The target is a PE domain-containing protein from Nocardia.

Target sequence: MGWVEQSIAIDSTTDLHAAAVVMDTVADSVGRAVRMLADTLTLLGDPIAVQHNGSATRSESTVTAGSSANPPWGTDSYGKSFADGDAGYVNLSTDLLQGGFDMAHTLSQFAHGMSRAAGDLVVTEENATAAFS

Starting binder sequence: MRREFAEFREELREEVLERASEESAEDLAERTAERLWDFLRERLRDFKDSMKDLLRKLKRLAERTENEGVRRAVERIRAVARDIIREL

All structures and outcomes below are computed predictions, so real binding may differ.

## Mutant 1: A62→R and V70→I

Binder A62, in the second helix, has no stable contact with the target, while V70, in the third, rests against target P72. Substituting both is predicted to leave binding unchanged. R62 finds no partner and I70 keeps the proline contact, so the extra methyl group seems to add little. The starting sequence remains the best design so far.

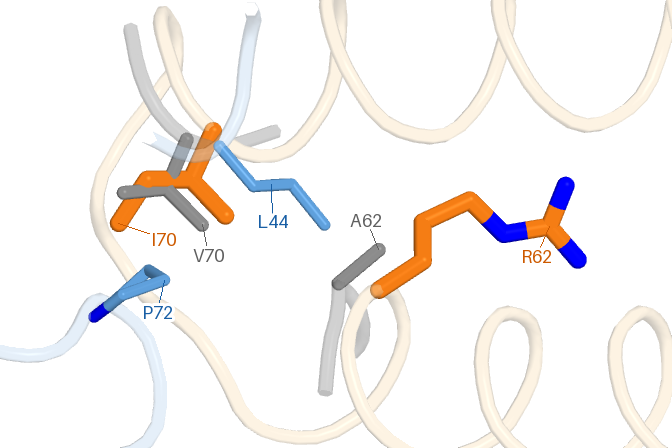
V70→I and A62→R with target L44 and P72; in close-ups, old side chains are gray, new ones orange and target residues blue. Dashes in these pictures mark polar contacts in a single prediction; the discussion ignores those that don't recur across predictions.

## Mutant 2: L54→A and R60→A

In the binder's second helix, L54 lies against target Y89 and R60 only grazes target Y78. This mutant is a much poorer predicted binder. A54 touches target L96 instead of Y89, A60 has no lasting contact, and binder K57 loses its hydrogen bond to the backbone of target A87. Removing leucine's hydrophobic bulk is the likelier cause, although the two substitutions are not tested separately.

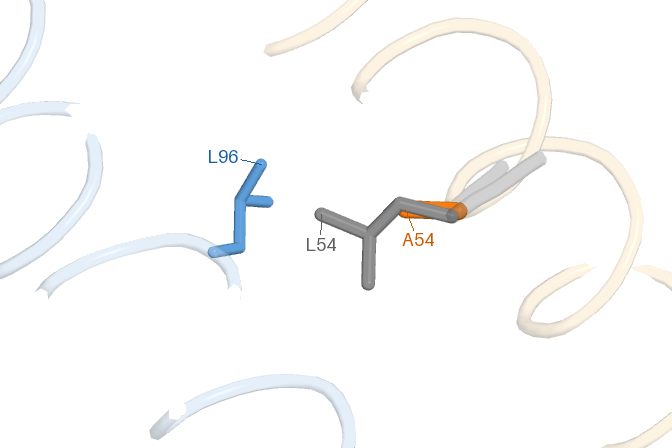
L54→A near target L96, with the old binder laid onto the new pose.

## Mutant 3: A33→S and N67→D

Binder A33 brushes target M114, and N67 sits in a loop without a steady partner. The pair is predicted to be harmless, but no help. S33 lightly touches target M23 and M114, and D67 stays free. A small hydroxyl and a new charge probably matter little where contact is so slight.

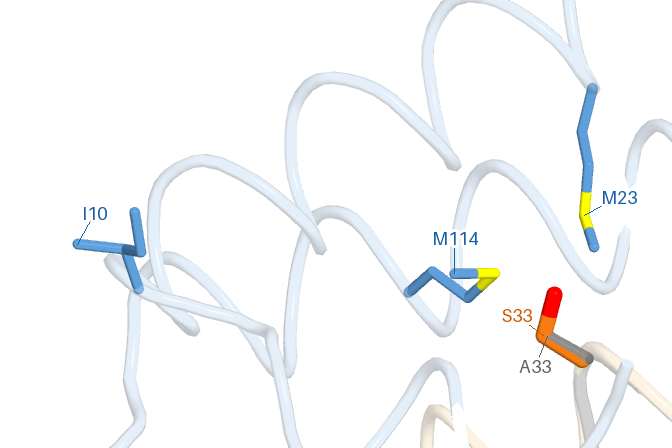
A33→S with target I10, M23 and M114.

## Mutant 4: R9→E and L58→M

R9, in the binder's first helix, just reaches target T106, while L58, in the second, leans on target Y89. The mutant scores level with the best design so far. E9 now lies against target F110, and M58 keeps Y89 while reaching target L44. Flexible, nonpolar methionine seems a fair replacement for leucine, but the added contacts bring no predicted gain.

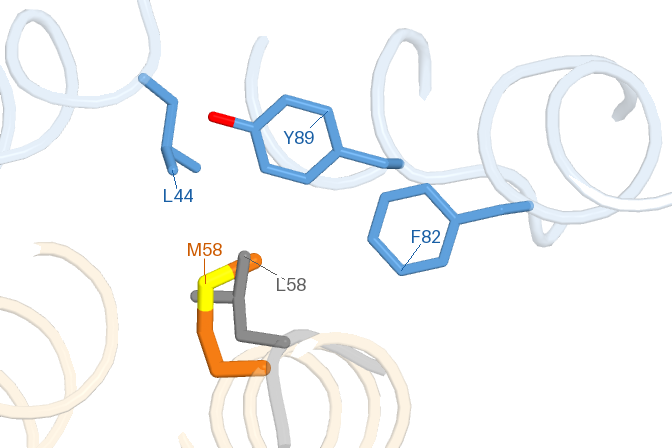
L58→M with target L44, F82 and Y89.

## Mutant 5: R41→K and R76→K

Binder R41 has no consistent partner, and R76, in the third helix, lies along target L43. Exchanging both for lysine is expected neither to help nor to hurt. K41 remains free and K76 still meets L43. Both residue types carry a positive charge on a long carbon stem, which is probably all the leucine contact needs.

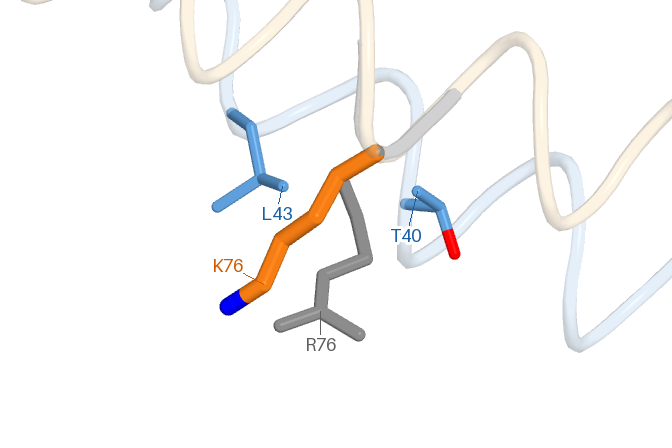
R76→K with target T40 and L43.

## Mutant 6: V74→G

V74, in the binder's third helix, makes only glancing contact with target L44. Removing its side chain is predicted to be harmless. G74 has no stable contact, while neighbouring binder A73 picks up L44. Glycine generally destabilizes helices, but this valine appears to contribute little to the interface.

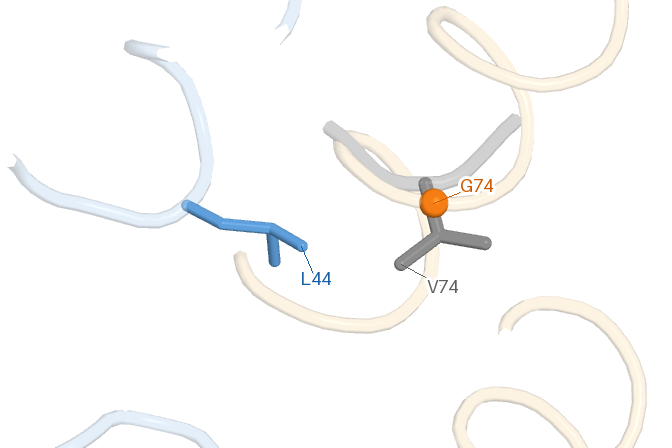
V74→G near target L44.

## Mutant 7: V70→Y

This substitution puts an aromatic ring where binder V70 meets P72, in a target loop. Predicted binding stays about the same. Y70 keeps that contact, although binder K57 loses its hydrogen bond to target A87. Valine, isoleucine and tyrosine all serve here, suggesting an open site with room to spare.

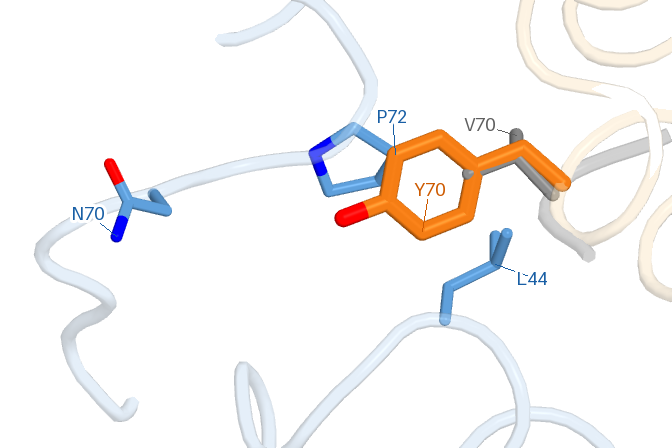
V70→Y with target L44, N70 and P72.

## Mutant 8: I77→N

Binder I77, in the third helix, nestles against target T40, L41 and L44. Asparagine here is predicted to weaken binding greatly. N77 still touches T40 and L41 and forms hydrogen bonds to their backbone, but loses L44. Burying a polar amide is costly, and bonds to a helical backbone that already has its own partners probably cannot repay the lost hydrophobic packing.

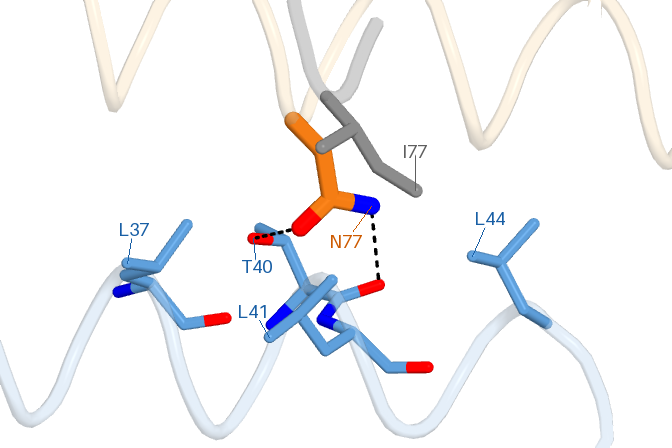
I77→N with target L37, T40, L41 and L44.

## Mutant 9: R2→S and L54→R

Binder R2 donates a hydrogen bond to target Q98 and touches D102, while binder L54 sits against target Y89. The mutant scores far below the best design so far. The complex cannot be modelled reliably, so its new contacts are unknown. A long, charged arginine may fit badly into the hydrophobic site at 54. Both mutants that replace L54 fare badly, but each carries a second substitution, and losing R2 could contribute here.

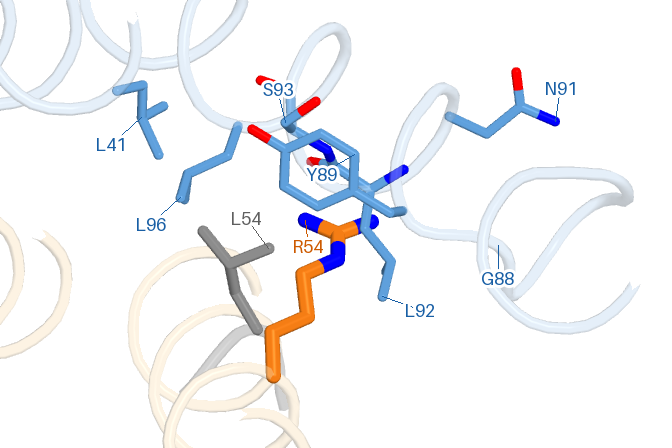
L54→R laid onto the earlier design's pose, with target residues including L41, Y89, L92 and L96.

## Mutant 10: R64→K

Late in the binder's second helix, R64 forms a salt bridge with target D76 and rests on Y78. Lysine is expected to serve about equally well. K64 keeps the tyrosine contact but loses the salt bridge, which therefore seems dispensable, as ion pairs exposed to water often are.

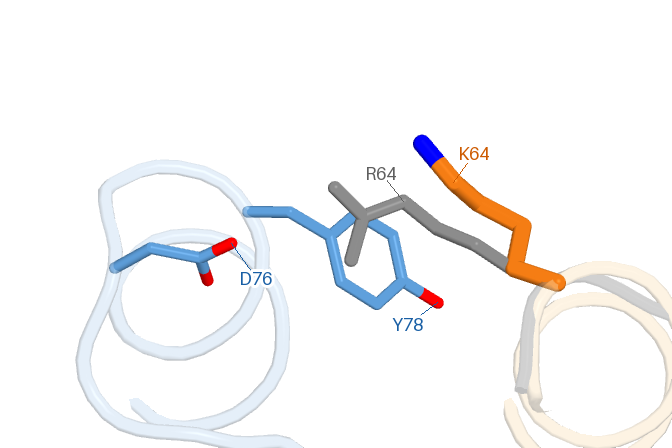
R64→K with target D76 and Y78.

## Mutant 11: A29→K and E30→R

In the binder's second helix, A29 touches target L16 and E30 has no steady partner. The mutant is neither a better nor a poorer predicted binder. K29 extends to target A117 and L121, with a hydrogen bond to the A117 backbone, and R30 reaches target S12. Meanwhile binder E26 loses target S12 and binder L36 loses target M23, so gains and losses may cancel.

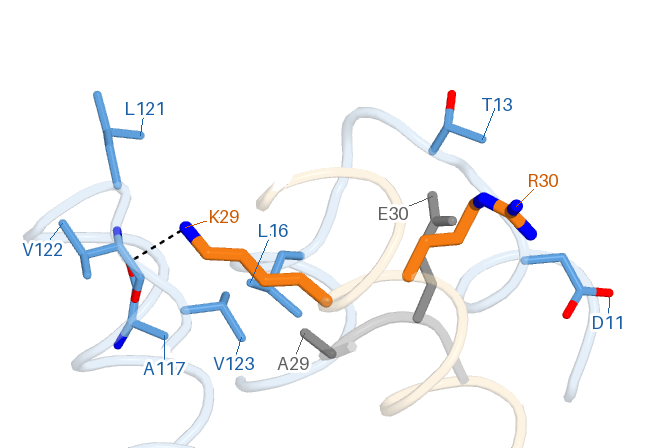
A29→K and E30→R with target residues including D11, L16, A117 and L121.

## Mutant 12: L40→F

Binder L40, midway along the second helix, sits against target M103 and L107. Phenylalanine is predicted to strengthen binding. F40 retains these contacts and also reaches target V26, while binder A33 settles against target M114 and binder W37 leaves target V22. The larger ring probably fills hydrophobic space between target helices that leucine leaves open. L40→F is carried forward in the new best design so far.

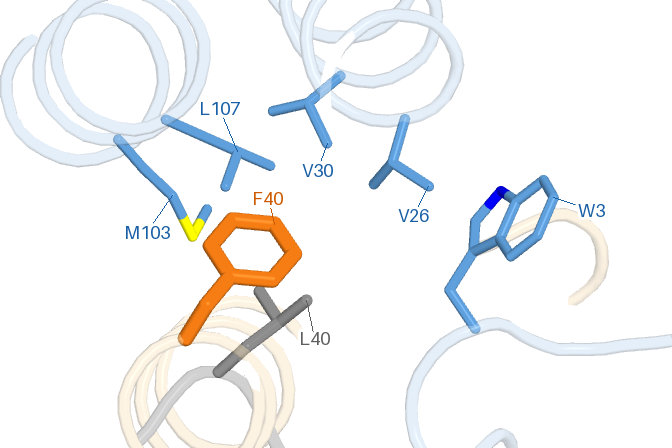
L40→F with target W3, V26, V30, M103 and L107.

## Mutant 13: R2→H and E30→H

With F40 in place, binder R2 forms a salt bridge with target D102. Binder E30 now lies along the target's I10–S12 loop, hydrogen-bonded to the S12 backbone. The two histidines make no appreciable difference to predicted binding. H2 forms a hydrogen bond to D102, while H30 bonds to the backbone of target S12 and T14 and touches D15 and L16. One set of polar contacts seems simply to replace another.

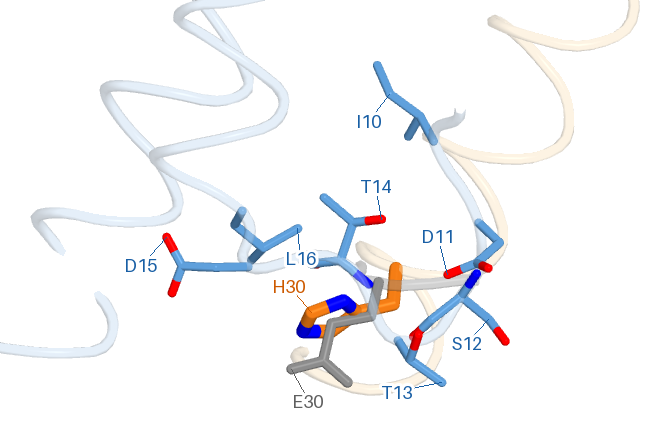
E30→H with target residues I10 through L16.

## Mutant 14: E30→R

This substitution reverses the charge of binder E30, which touches target I10, D11 and S12. It is predicted to be harmless. R30 contacts I10 and forms a hydrogen bond to its backbone, without a salt bridge to nearby D11. The loop appears to accommodate glutamate, histidine and arginine alike, so E30 stays.

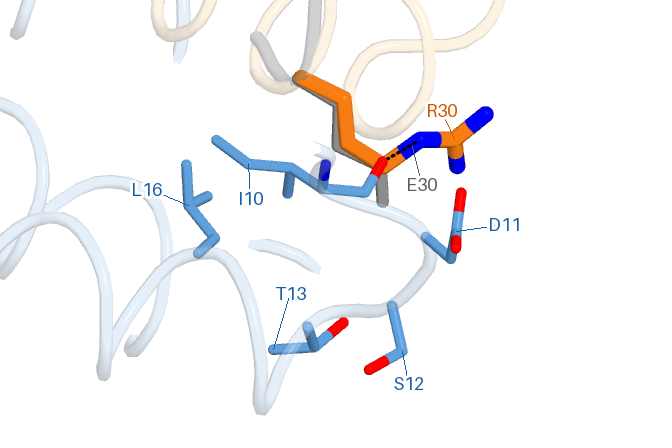
E30→R with target I10, D11, S12, T13 and L16.

## Mutant 15: F5→L and F47→W

Binder F5, in the first helix, touches target M103 and T106, while F47, in the second, sits among target V34, L96, G100 and M103. This mutant is a better predicted binder. L5 contacts target D102 and T106, and binder M1 picks up M103. W47 keeps the old ring's neighbours and adds a hydrogen bond to the L96 backbone.

Tryptophan offers a broad nonpolar face plus an NH donor, and target G100, having no side chain, may leave room for it. That could explain the gain, but neither substitution is tested alone. Both join F40 in the best design so far.

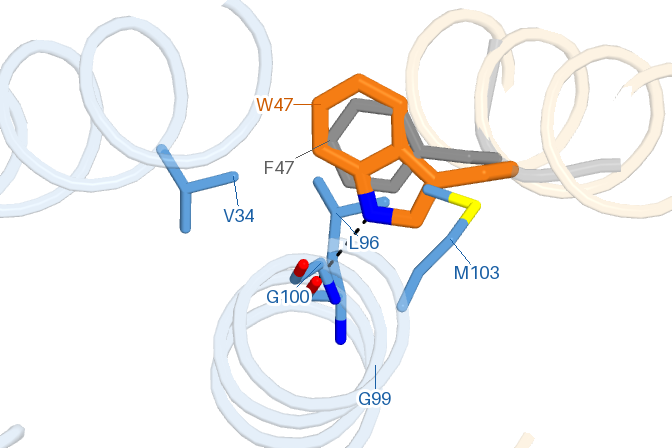
F47→W with target V34, L96, G99, G100 and M103.

## Mutant 16: L36→V

Binder L36, in the second helix, contacts target M23 and F110. With valine, the design scores about the same. V36 gives up M23, keeps F110 and gains target M114. The shorter side chain is still hydrophobic and seems to find equivalent packing. The substitution is not kept.

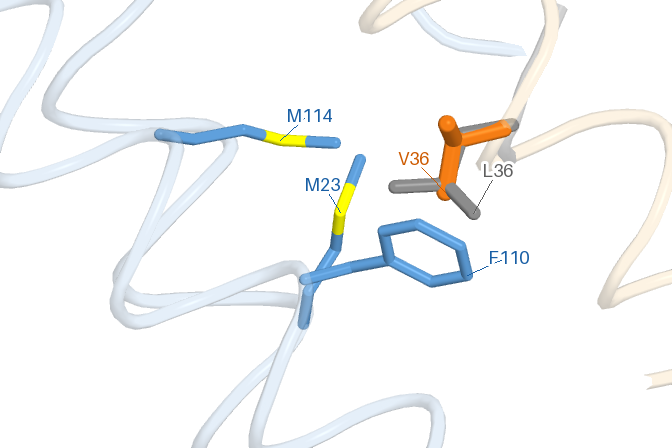
L36→V with target M23, F110 and M114.

## Mutant 17: R9→Q and R64→A

Binder R9 now forms a hydrogen bond to target Q109 and lies against F110, while binder R64 touches target Y78. Replacing both is expected to have little effect on binding. Q9 loses the hydrogen bond but keeps F110, and even the short A64 still meets Y78. As the earlier substitutions at these positions suggest, neither seems to need arginine.

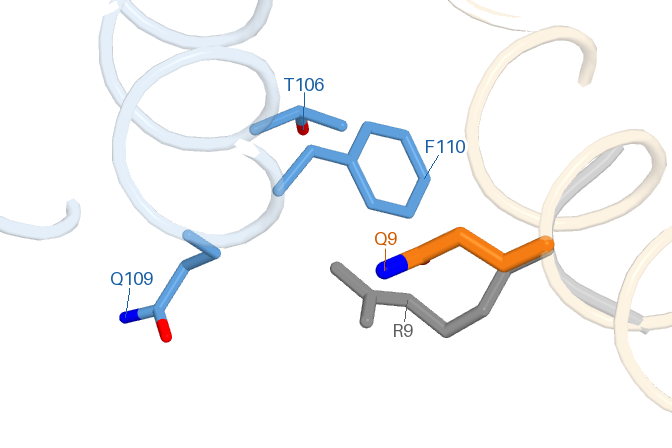
R9→Q with target T106, Q109 and F110.

## The final design

The best design overall is mutant 15, which carries F5→L, L40→F and F47→W. It is a better predicted binder than the starting design, and its interface is modelled with confidence.

Final binder sequence: MRRELAEFREELREEVLERASEESAEDLAERTAERLWDFFRERLRDWKDSMKDLLRKLKRLAERTENEGVRRAVERIRAVARDIIREL

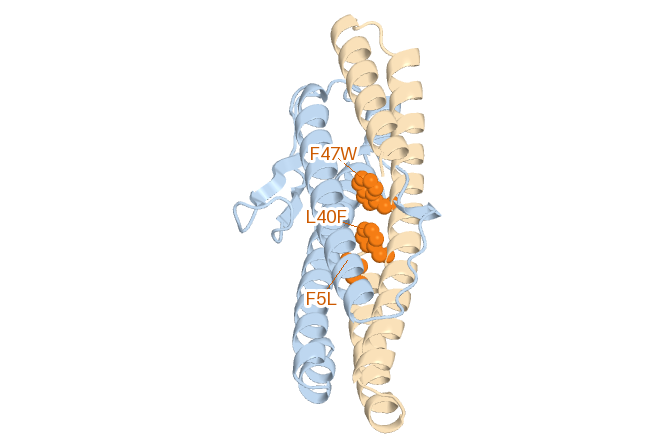
The final complex, with the target pale blue, the binder pale orange and side chains that differ from the start as orange spheres.

## What this target wants from a binder

The predictions favor close hydrophobic packing against the target's helices. Binder position 40 prefers phenylalanine to leucine, reaching target V26, M103 and L107. Tryptophan at 47, beside target V34, L96 and G100, is favored in combination with leucine at 5. Position 77 is well served by isoleucine against target T40, L41 and L44. Leucine at 54, against target Y89 and L96, also looks important, though that evidence comes from paired substitutions.

Other sites look more forgiving. Binder positions 36, 58 and 70 accept the alternative hydrophobic or aromatic residues tried, and positions 9, 30, 64 and 76 tolerate changes to their polar side chains. Extra contacts at these sites bring no predicted gain.

The predictions argue against a polar residue at binder position 77, even one that makes hydrogen bonds, and probably against shrinking or charging position 54. They favor filling nonpolar space in the middle of the interface while preserving the hydrophobic side chains already seated there.